# An antibody Fv against an RNA recognition motif

The target is an RNA recognition motif, possibly one domain of a larger protein: MQENNKLYVGNLPYTIDDDALANLFAGIEGVEVAEAKVIIDKFSGRSKGFGFVTVANDEMAQVAITAMNGKEVEGREIVVNIAKPMTNRDDRRPSGGGRQNYGRTYR

The starting antibody Fv is: VH: QVQLVQSGAEVKKPGASVKVSCETSGYTLDLYEISWVRQAPGHGLEWMGWIFFYADFANYAQKLQGRVTMTTDTSTSTAYMELRSLRSDDTAVYYCARGDIDINAADYWGQGTLVTVSS VL: DIQMTQSPSSVSASVGDRVTITCRASQGIDKFLAWFQHKPGKAPKLLIYAASYLQSGVPSRFSGSGSGTDFTLTISSLQPEDFATYYCQQSYDYTYTFGQGTRLEIK

Backbone model:
């Protein structure tokens, strides 16, 4: 499992979408972006100002953090760090009530 | 069911620090944030900050910047709020609350922790 | 930080009355607004999210409306258990400020 190859990217301008986020990180020499996803508010359709970038391996993740953390993007200083592993203790939603399968969706 | 259980009441002297814990359970592996909210006697609710539970990213109320630190421990599903350089006007009930990113609101709350700051 | 101003500061009403509480944001916040009920000795309770959506388990006599800067919480037929302080909270930016509260007293 490459848990250390998923980056949290925060303090993003609300104008940054999935493609723009991918392009920001793909522009870093030596970094291969596997996936980029901006979290969208389902009621307004607005970006929530954060997302995730998955790169090919742990070394690329560290390169990306070094290059991008604190970098100014459209007037905002973005935050980039390793996303913490999502530990599934006993906290999984036990039924299909309301919030089961909360993956990002676009309306 | 989602449950947030906070650590017990504390009495502190001015200048000390307090660290309140908030253990979470009964939820899915979705992104969520933990907000900390306090209410001093005779006052309204005051938002202190939030932290993403699974990311090292937090935001604090401007007036508390520099005195507050929020952290998480994913191995114990526990969030922490530390308030330093305590003053008597920090006497309050402190709540943790889970913010669901799909509804942009805190839908589950801890029971509250009374922190008393007195000489 | 976005300031949230509630009015009135307090209201006295009889069982069965229609009560309206307003909340104004210092800038546009789209529909990023929630309403909470807070009773002494209890944790706050979510009533309305995204300006107008009723939280599960909340009686249908509660409703919310508005977008942008002006928001309203309405209790269509006041009940004795509705004695509480009510707060709006914005979640539009990275700071989640509350209004100052409206105390509802039953005559």
């Amino acid at each position: 499992m490459q848990e250390n190859n998923k980056l949290y990217v925060g303090n993003l301008p609300y104008t940054i979408d999935d493609d723009a986020l991918a392009n920001l990180f793909a522009g870093i020499e030596g970094v291969e972006v596997a996936e980029a996803k901006v979290i969208i508010d389902k009621f307004s359709g607005r970006s929530k100002g954060f997302g995730f970038v998955t790169v090919a391996n742990d070394e690329m993740a560290q390169v990306a953090i070094t290059a991008m953390n604190g970098k100014e993007v459209e007037g905002r200083e973005i935050v980039v760090n390793i996303a913490k592993p999502m530990t599934n203790r006993d906290d999984r939603r036990p039924s299909g009530g309301g919030r089961q399968n909360y993956g990002r969706t676009y309306r | 069911q989602v449950q947030l259980v906070q650590s017990g009441a504390e009495v502190k002297k001015p200048g000390a620090s307090v660290k309140v814990s908030c253990e979470t359970s009964g939820y899915t592996l979705d992104l969520y944030e933990i907000s900390w909210v306090r209410q001093a006697p005779g006052h309204g609710l005051e938002w202190m900050g939030w932290i993403f539970f699974y990311a090292d990213f937090a935001n604090y109320a401007q007036k508390l910047q520099g005195r507050v630190t929020m952290t998480t421990d994913t191995s114990t599903s526990t969030a922490y709020m530390e308030l330093r350089s305590l003053r008597s006007d920090d006497t309050a009930v402190y709540y943790c609350a889970r913010g669901d990113i799909d509804i942009n609101a805190a839908d589950y709350w801890g029971q509250g922790t009374l922190v008393t700051v007195s000489s | 930080d976005i300031q949230m101003t509630q009015s009135p500061s307090s209201v006295s009403a009889s069982v069965g009355d229609r009560v309206t509480i307003t909340c104004r944001a210092s800038q546009g916040i789209d529909k990023f607004l929630a309403w909470f009920q807070h009773k002494p000795g209890k944790a706050p309770k979510l009533l309305i999210y995204a300006a107008s959506y009723l939280q599960s388990g909340v009686p249908s006599r509660f409703s919310g409306s508005g977008s942008g800067t002006d928001f309203t919480l309405t209790i269509s037929s006041l009940q004795p258990e509705d004695f509480a302080t009510y707060y709006c909270q914005q979640s539009y930016d990275y700071t989640y400020t509350f209004g100052q509260g409206t105390r509802l007293e039953i005559k």

The site centers on the target's β-sheet, where Tyr8, Phe50 and Phe52 form an aromatic patch near Val79 and Asn81. Around it lie loops bearing Asn11 to Tyr14, Ile39 to Gly49, and Lys84 and Met86. VH covers the sheet, while VL meets the first two loops.

Binder residues are marked VH or VL, and unmarked residues belong to the target. Numbering is sequential along each chain and follows no antibody scheme. The structures and binding changes described here are predictions of a computational model, not observations. Each variant is compared with the reference, the best design up to that point.

## VH Thr28 to Tyr, VH Leu31 to Phe, VL Tyr94 to Glu

These replacements score level with the starting design, which remains the reference. In CDR-H1, VH Tyr28 gains packing against Arg92 and Pro94, while VH Phe31 trades Phe50 for Tyr102. VL Glu94 forms a salt bridge with Arg76 but gives up Asn11 and Gly49. The pose shifts and VH Asp56 loses its hydrogen bond to Asn81, so gains and losses may cancel.

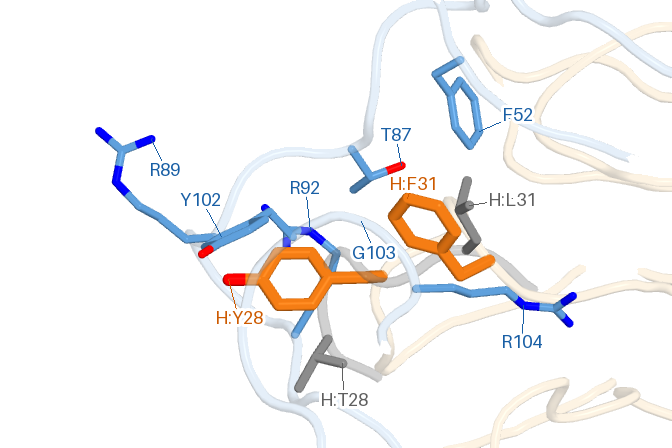
VH Leu31 to Phe and Thr28 to Tyr, with old side chains gray, new ones orange, and target residues including Phe52, Arg92 and Tyr102 blue. Throughout, dashed lines are the polar contacts of just the one model drawn; the text follows the consensus of the predictions, so the two can differ.

## VH Thr28 to Leu, VH Phe52 to Trp, VH Asp102 to Gln

The calculation disfavors this variant and cannot place it reliably on the target. In the reference, VH Phe52 rests on Tyr8 and Phe50, while the other two residues only graze the surface. Tryptophan may be too bulky for that spot, but its effect is not isolated.

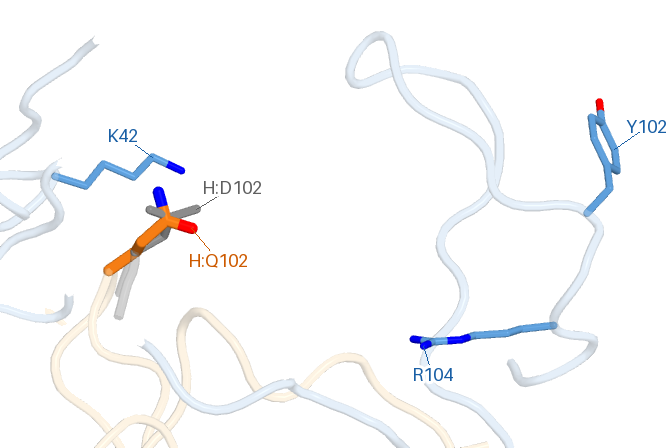
VH Asp102 to Gln, with target Lys42, Tyr102 and Arg104.

## VH Tyr27 to His, VH Asp56 to His, VH Asn104 to Gln

Predicted affinity is lower, and no dependable structure emerges. VH Tyr27 has no stable contact to lose, but VH Asp56 makes a backbone hydrogen bond with Asn81, and VH Asn104 bonds to Asp41 and Lys48. Glutamine's extra methylene could carry the amide past those partners.

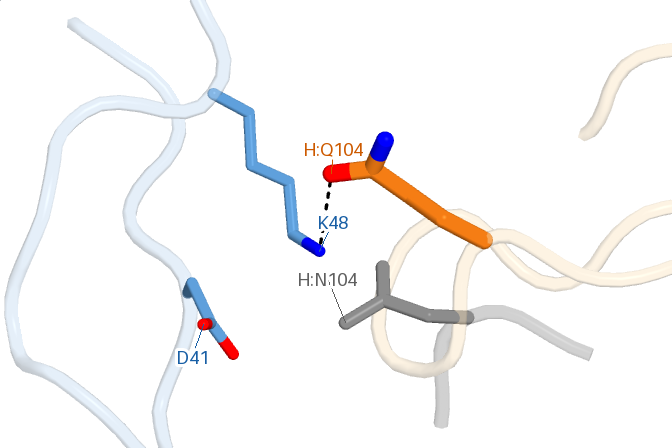
VH Asn104 to Gln, with target Asp41 and Lys48.

## VH Asp102 to Ser, VH Tyr108 to Phe

This CDR-H3 pair scores below the reference, with an uncertain binding mode. VH Asp102 only brushes Lys42 and Phe43 beforehand, and VH Tyr108 has no lasting target contact, so the contacts do not explain the result.

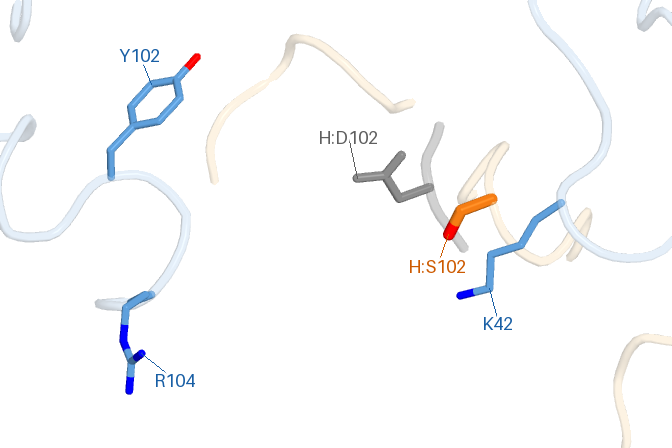
VH Asp102 to Ser, with target Lys42, Tyr102 and Arg104.

## VH Gly26 to Ala, VH Arg98 to Lys, VH Asn104 to Tyr

The variant is disfavored by the calculation, and its placement is unresolved. Of the original residues, only VH Asn104 engages the target closely. A tyrosine ring is unlikely to reproduce that small amide's bonds to Asp41 and Lys48, although the other replacements could also disturb loop shape.

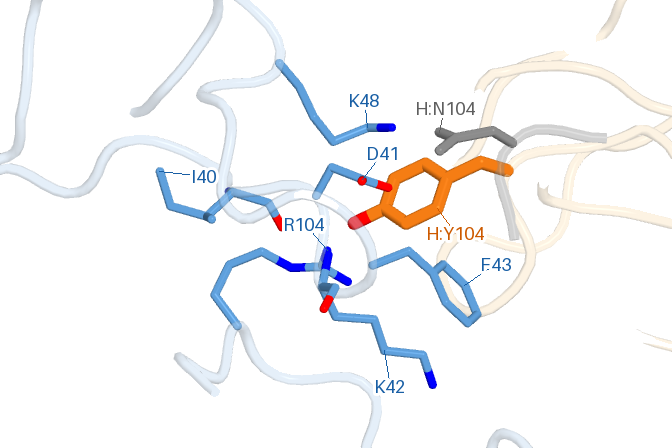
VH Asn104 to Tyr, overlaid on the reference pose, with target Asp41, Phe43 and Lys48.

## VH Gly26 to Leu, VH Tyr27 to Arg, VH Phe53 to Gly

Together these lower the predicted affinity and leave no trustworthy pose. The original contacts are marginal, VH Gly26 with Asp90 and VH Phe53 with Lys84, and explain little. Removing one glycine and adding another may alter the conformations open to CDR-H1 and CDR-H2.

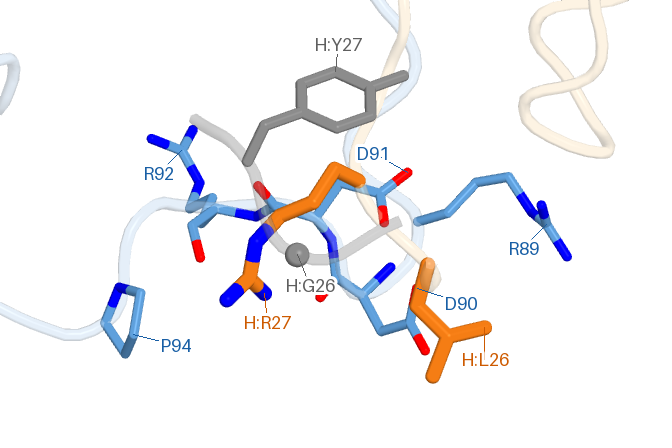
VH Tyr27 to Arg and Gly26 to Leu, overlaid on the reference pose, with target Arg89, Asp90 and Arg92.

## VH Phe57 to Asp, VL Tyr53 to Ile, VL Tyr94 to Arg

This variant scores far above the starting design and becomes the reference. In CDR-L3, VL Tyr94 lies against Asn11 and bonds to the Gly49 backbone. The arginine replacing it hydrogen-bonds to Asn11, Tyr14 and the Leu12 backbone. Its long, donor-rich side chain appears to suit this loop despite the nearby positive charge of Arg76.

VH Asp57 keeps the packing on Tyr8 and Val79 and adds a hydrogen bond to Tyr8. VL Ile53 still meets Phe43, and VH Ile101 gains contact with Phe50. The new polar contacts plausibly drive the gain, but no single replacement can be credited.

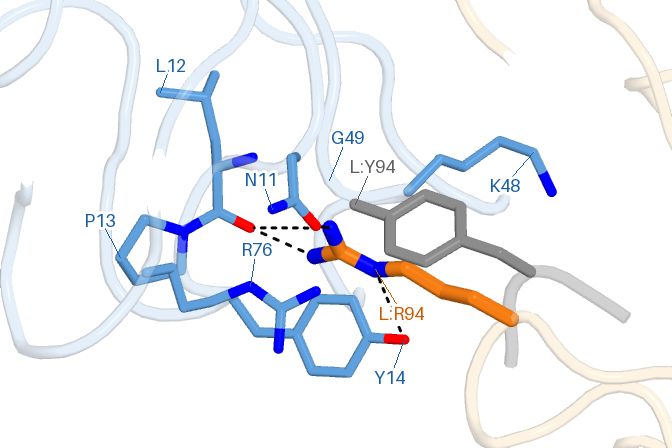
VL Tyr94 to Arg, with target Asn11, Leu12, Tyr14 and Arg76.

## VH Ala55 to Pro, VL Asp30 to Gly, VL Tyr92 to Phe

Predicted affinity is far lower, and the complex cannot be modelled with confidence. In the reference, VH Ala55 sits on Tyr8, VL Asp30 skims Ser44, and VL Tyr92 makes backbone hydrogen bonds with Tyr14 and Arg46. Phenylalanine could in principle keep those bonds, so backbone distortion by proline or loosening by glycine seems the likelier cause.

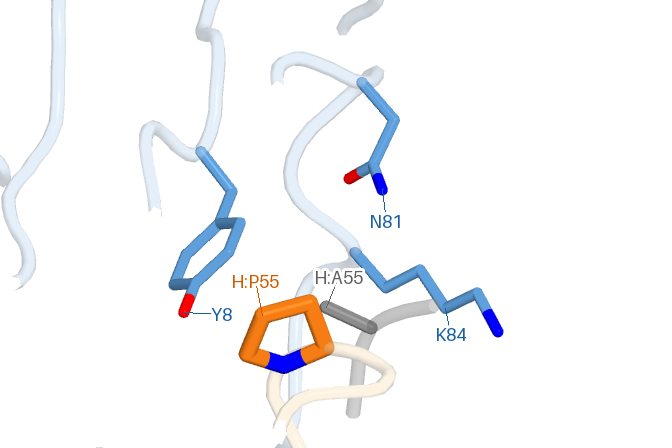
VH Ala55 to Pro, with target Tyr8, Asn81 and Lys84.

## VH Asp57 to His, VL Ile53 to Tyr

The calculation favors this pair, and both are carried forward. VH His57 retains the hydrogen bond to Tyr8 and extends its packing from Tyr8 and Val79 to Gly10 and Asn11. An imidazole offers a flat ring and polar atoms together, which may suit this edge of the sheet. The restored VL Tyr53 lies against Phe43, as isoleucine does, and may also contribute.

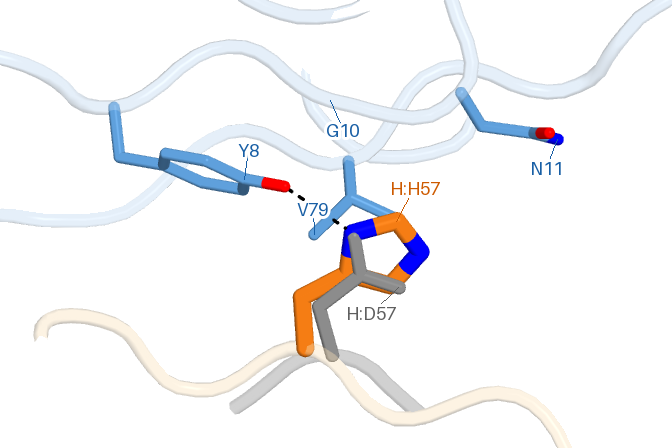
VH Asp57 to His, with target Tyr8, Gly10, Asn11 and Val79.

## VH Ala55 to Phe, VH Asp102 to Trp, VL Tyr92 to Asp

Predicted affinity is essentially unchanged, and the reference stands. VH Phe55 reaches beyond Tyr8 to Phe52 and Ala83, VH Trp102 meets Ile39 and Thr105, and VL Asp92 forms a salt bridge with Arg46. However, backbone hydrogen bonds from VH Tyr54 and VH Thr72 to Lys84, and from VH Asp56 to Asn81, disappear, perhaps offsetting the gains.

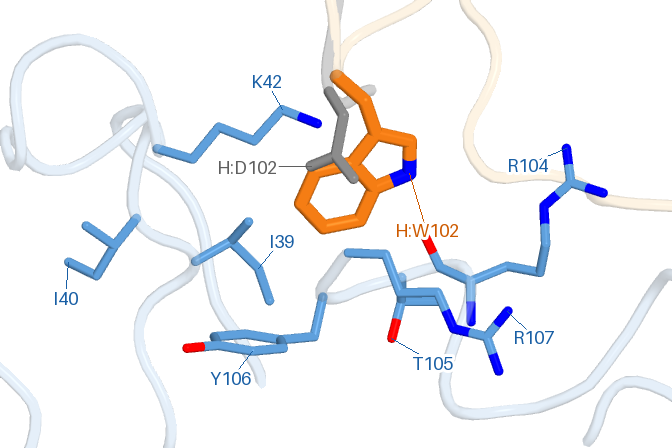
VH Asp102 to Trp, with target Ile39, Arg104 and Thr105.

## VH Tyr27 to Trp, VH Phe52 to Leu, VL Ser91 to Gln

This combination scores above the reference and takes its place. VH Phe52 covers target Tyr8, Phe50 and Phe52, whereas the smaller leucine touches only Tyr8. The pose shifts and VH Tyr54 takes over the whole aromatic patch, while the VH framework loses some contact with Lys84. Leucine may make room for that tyrosine. VH Trp27 has no persistent target contact and VL Gln91 only grazes Arg46, though either could act indirectly.

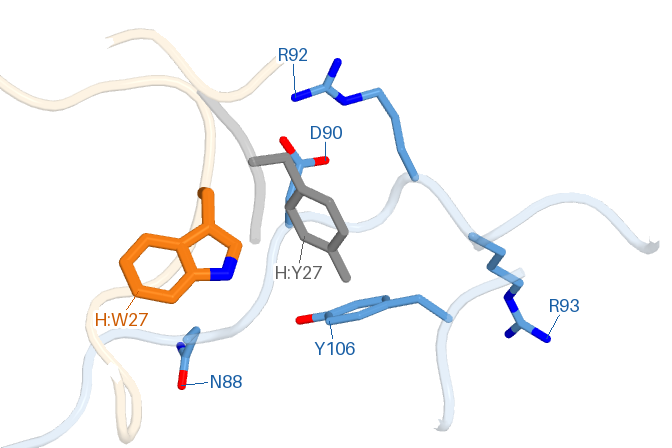
VH Tyr27 to Trp, with target Asn88, Asp90, Arg92 and Arg93.

## VH Phe53 to Ala, VH Asp56 to Asn, VL Phe32 to Leu

These replacements are disfavored by the calculation. Neutral VH Asn56 loses the salt bridge to Lys84, along with the backbone bond to Asn81. In CDR-L1, VL Leu32 keeps Asp41 but no longer spans Ser44 and Arg46, while VH Ala53 gives up only a faint contact. As the pose moves, VH Tyr54 leaves Phe50. Lost charge pairing and reduced coverage probably both count.

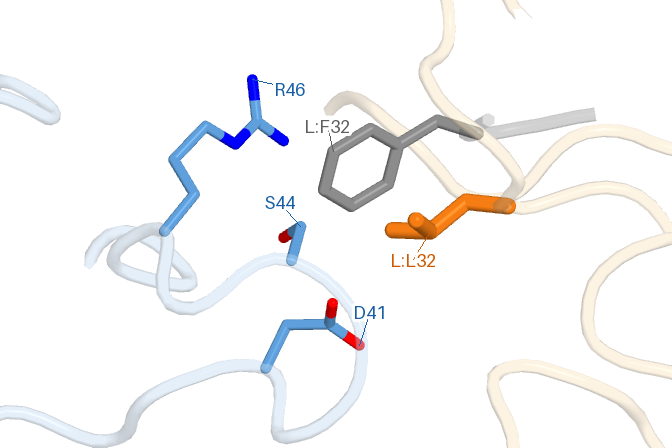
VL Phe32 to Leu, with target Asp41, Ser44 and Arg46.

## VH Trp27 to Tyr, VH Tyr54 to Leu, VL Phe32 to Thr

The variant scores far below the reference. VH Leu54 preserves the backbone bond to Lys84 but lies against Met86 instead of the aromatic patch. VL Thr32 scarcely reaches Asp41, and in the altered pose VL Tyr92 loses its bond to Tyr14. Neither residue at VH 27 holds a target contact, so the two missing rings are the likelier cause.

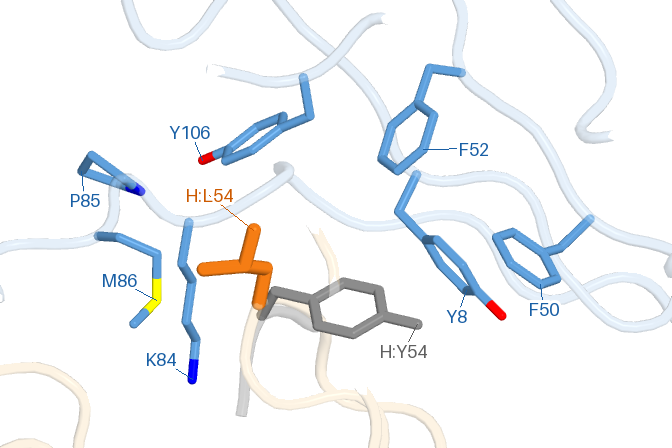
VH Tyr54 to Leu, with target Tyr8, Phe50, Phe52, Lys84 and Met86.

## VH Asp102 to Thr, VL Tyr49 to Phe, VL Arg94 to Thr

Here predicted affinity is much lower. VL Thr94, apparently too short, loses the arginine's whole network with Asn11, Leu12 and Tyr14. VH Thr102 exchanges contact with Arg104 for a backbone bond to Lys42, and VL Phe49 stays on Phe43. The binder also shifts, taking VH Tyr54 off the aromatic patch, so the penalty may arise on both chains.

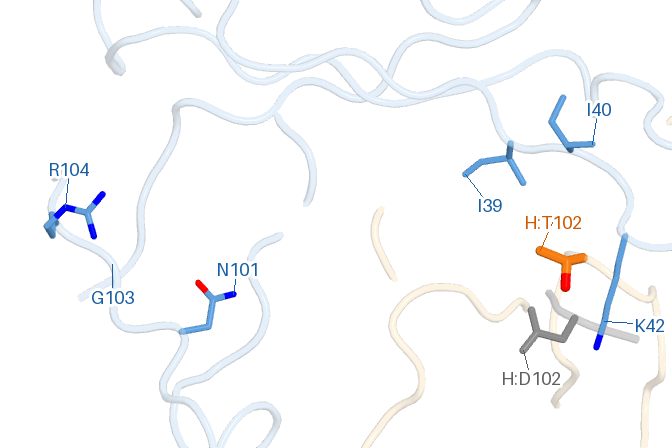
VH Asp102 to Thr, with target Ile39, Lys42 and Arg104.

## VH Ile101 to Leu, VL Tyr92 to Met

The calculation strongly disfavors this pair. VH Leu101 holds on to Lys48 but loses Phe50, and VH Tyr54 slips from Tyr8 as the pose changes. VL Met92 keeps the backbone bonds and the packing on Arg46. Isoleucine's branching may matter for the fit, although these modest contact changes do not fully explain so large a drop.

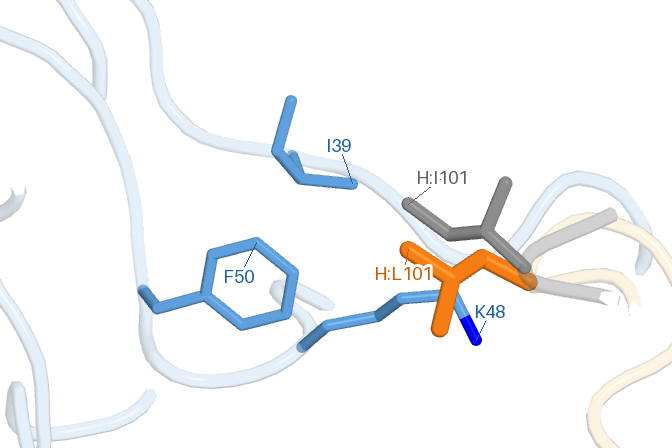
VH Ile101 to Leu, with target Ile39, Lys48 and Phe50.

## VH Gly26 to Asp, VH Leu29 to Ile, VH Ala55 to Phe

Predicted affinity falls far below that of the reference. VH Asp26 only brushes Arg92, and VH Ile29 sits more firmly on Met86. VH Phe55 again covers Tyr8, Phe52 and Ala83, but the pose shifts and VH Tyr54 loses the aromatic patch. The rings may compete for one surface, which would explain why VH Phe55 is tolerated in the earlier variant, whose reference has no tyrosine on the patch.

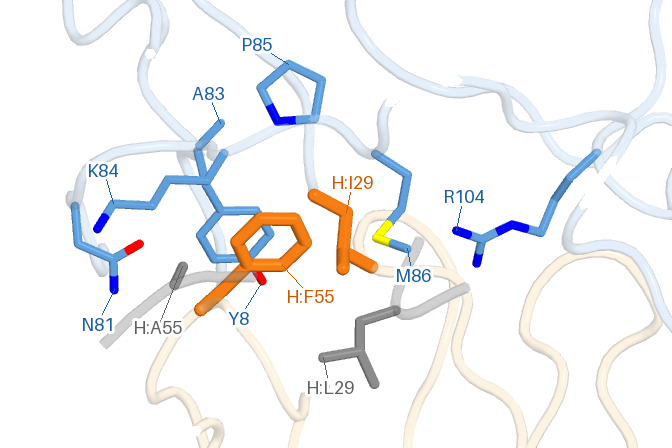
VH Ala55 to Phe and Leu29 to Ile, with target Tyr8, Asn81, Ala83 and Met86.

## The resulting design and what the target wants

The best design overall carries VH Tyr27 to Trp, VH Phe52 to Leu, VH Phe57 to His, VL Ser91 to Gln and VL Tyr94 to Arg. It scores far above the start, and its interface is predicted with confidence.

Its sequence is: VH: QVQLVQSGAEVKKPGASVKVSCETSGWTLDLYEISWVRQAPGHGLEWMGWILFYADHANYAQKLQGRVTMTTDTSTSTAYMELRSLRSDDTAVYYCARGDIDINAADYWGQGTLVTVSS VL: DIQMTQSPSSVSASVGDRVTITCRASQGIDKFLAWFQHKPGKAPKLLIYAASYLQSGVPSRFSGSGSGTDFTLTISSLQPEDFATYYCQQQYDRTYTFGQGTRLEIK

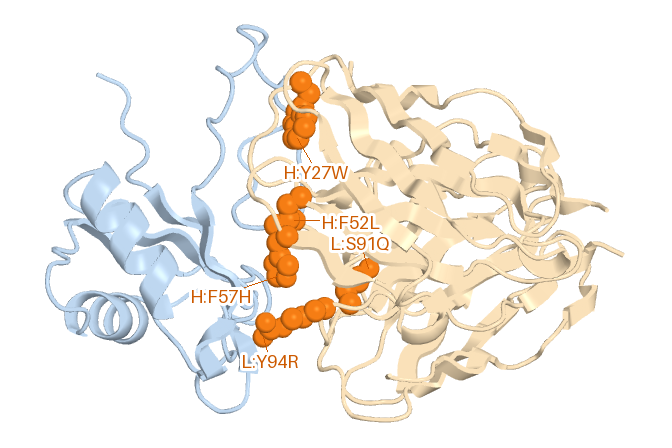
The final complex, with the target pale blue, the binder pale orange and side chains that differ from the start as orange spheres.

Because the replacements come in groups, preferences at single positions are inferences. On the sheet, the predictions favor an aromatic ring at VH 54 over Tyr8, Phe50 and Phe52, with leucine at VH 52 and alanine at VH 55 leaving it room. A polar ring at VH 57 bonds to Tyr8, and isoleucine at VH 101 reaches Phe50.

Around the rim, they favor a long hydrogen-bond donor at VL 94 for the Asn11 to Tyr14 loop, an acid at VH 56 for Lys84, and a short amide at VH 104 for Asp41 and Lys48. Aromatic residues at VL 32, 49, 53 and 92 cover the loop bearing Phe43 and Arg46.

The predictions argue against proline at VH 55, a large ring there once VH Tyr54 occupies the patch, and smaller side chains at VH 54, VL 32 or VL 94. Even conservative replacements at VH 56, 101 and 104 call for caution, and new contacts offer no predicted benefit when they push VH Tyr54 off the sheet.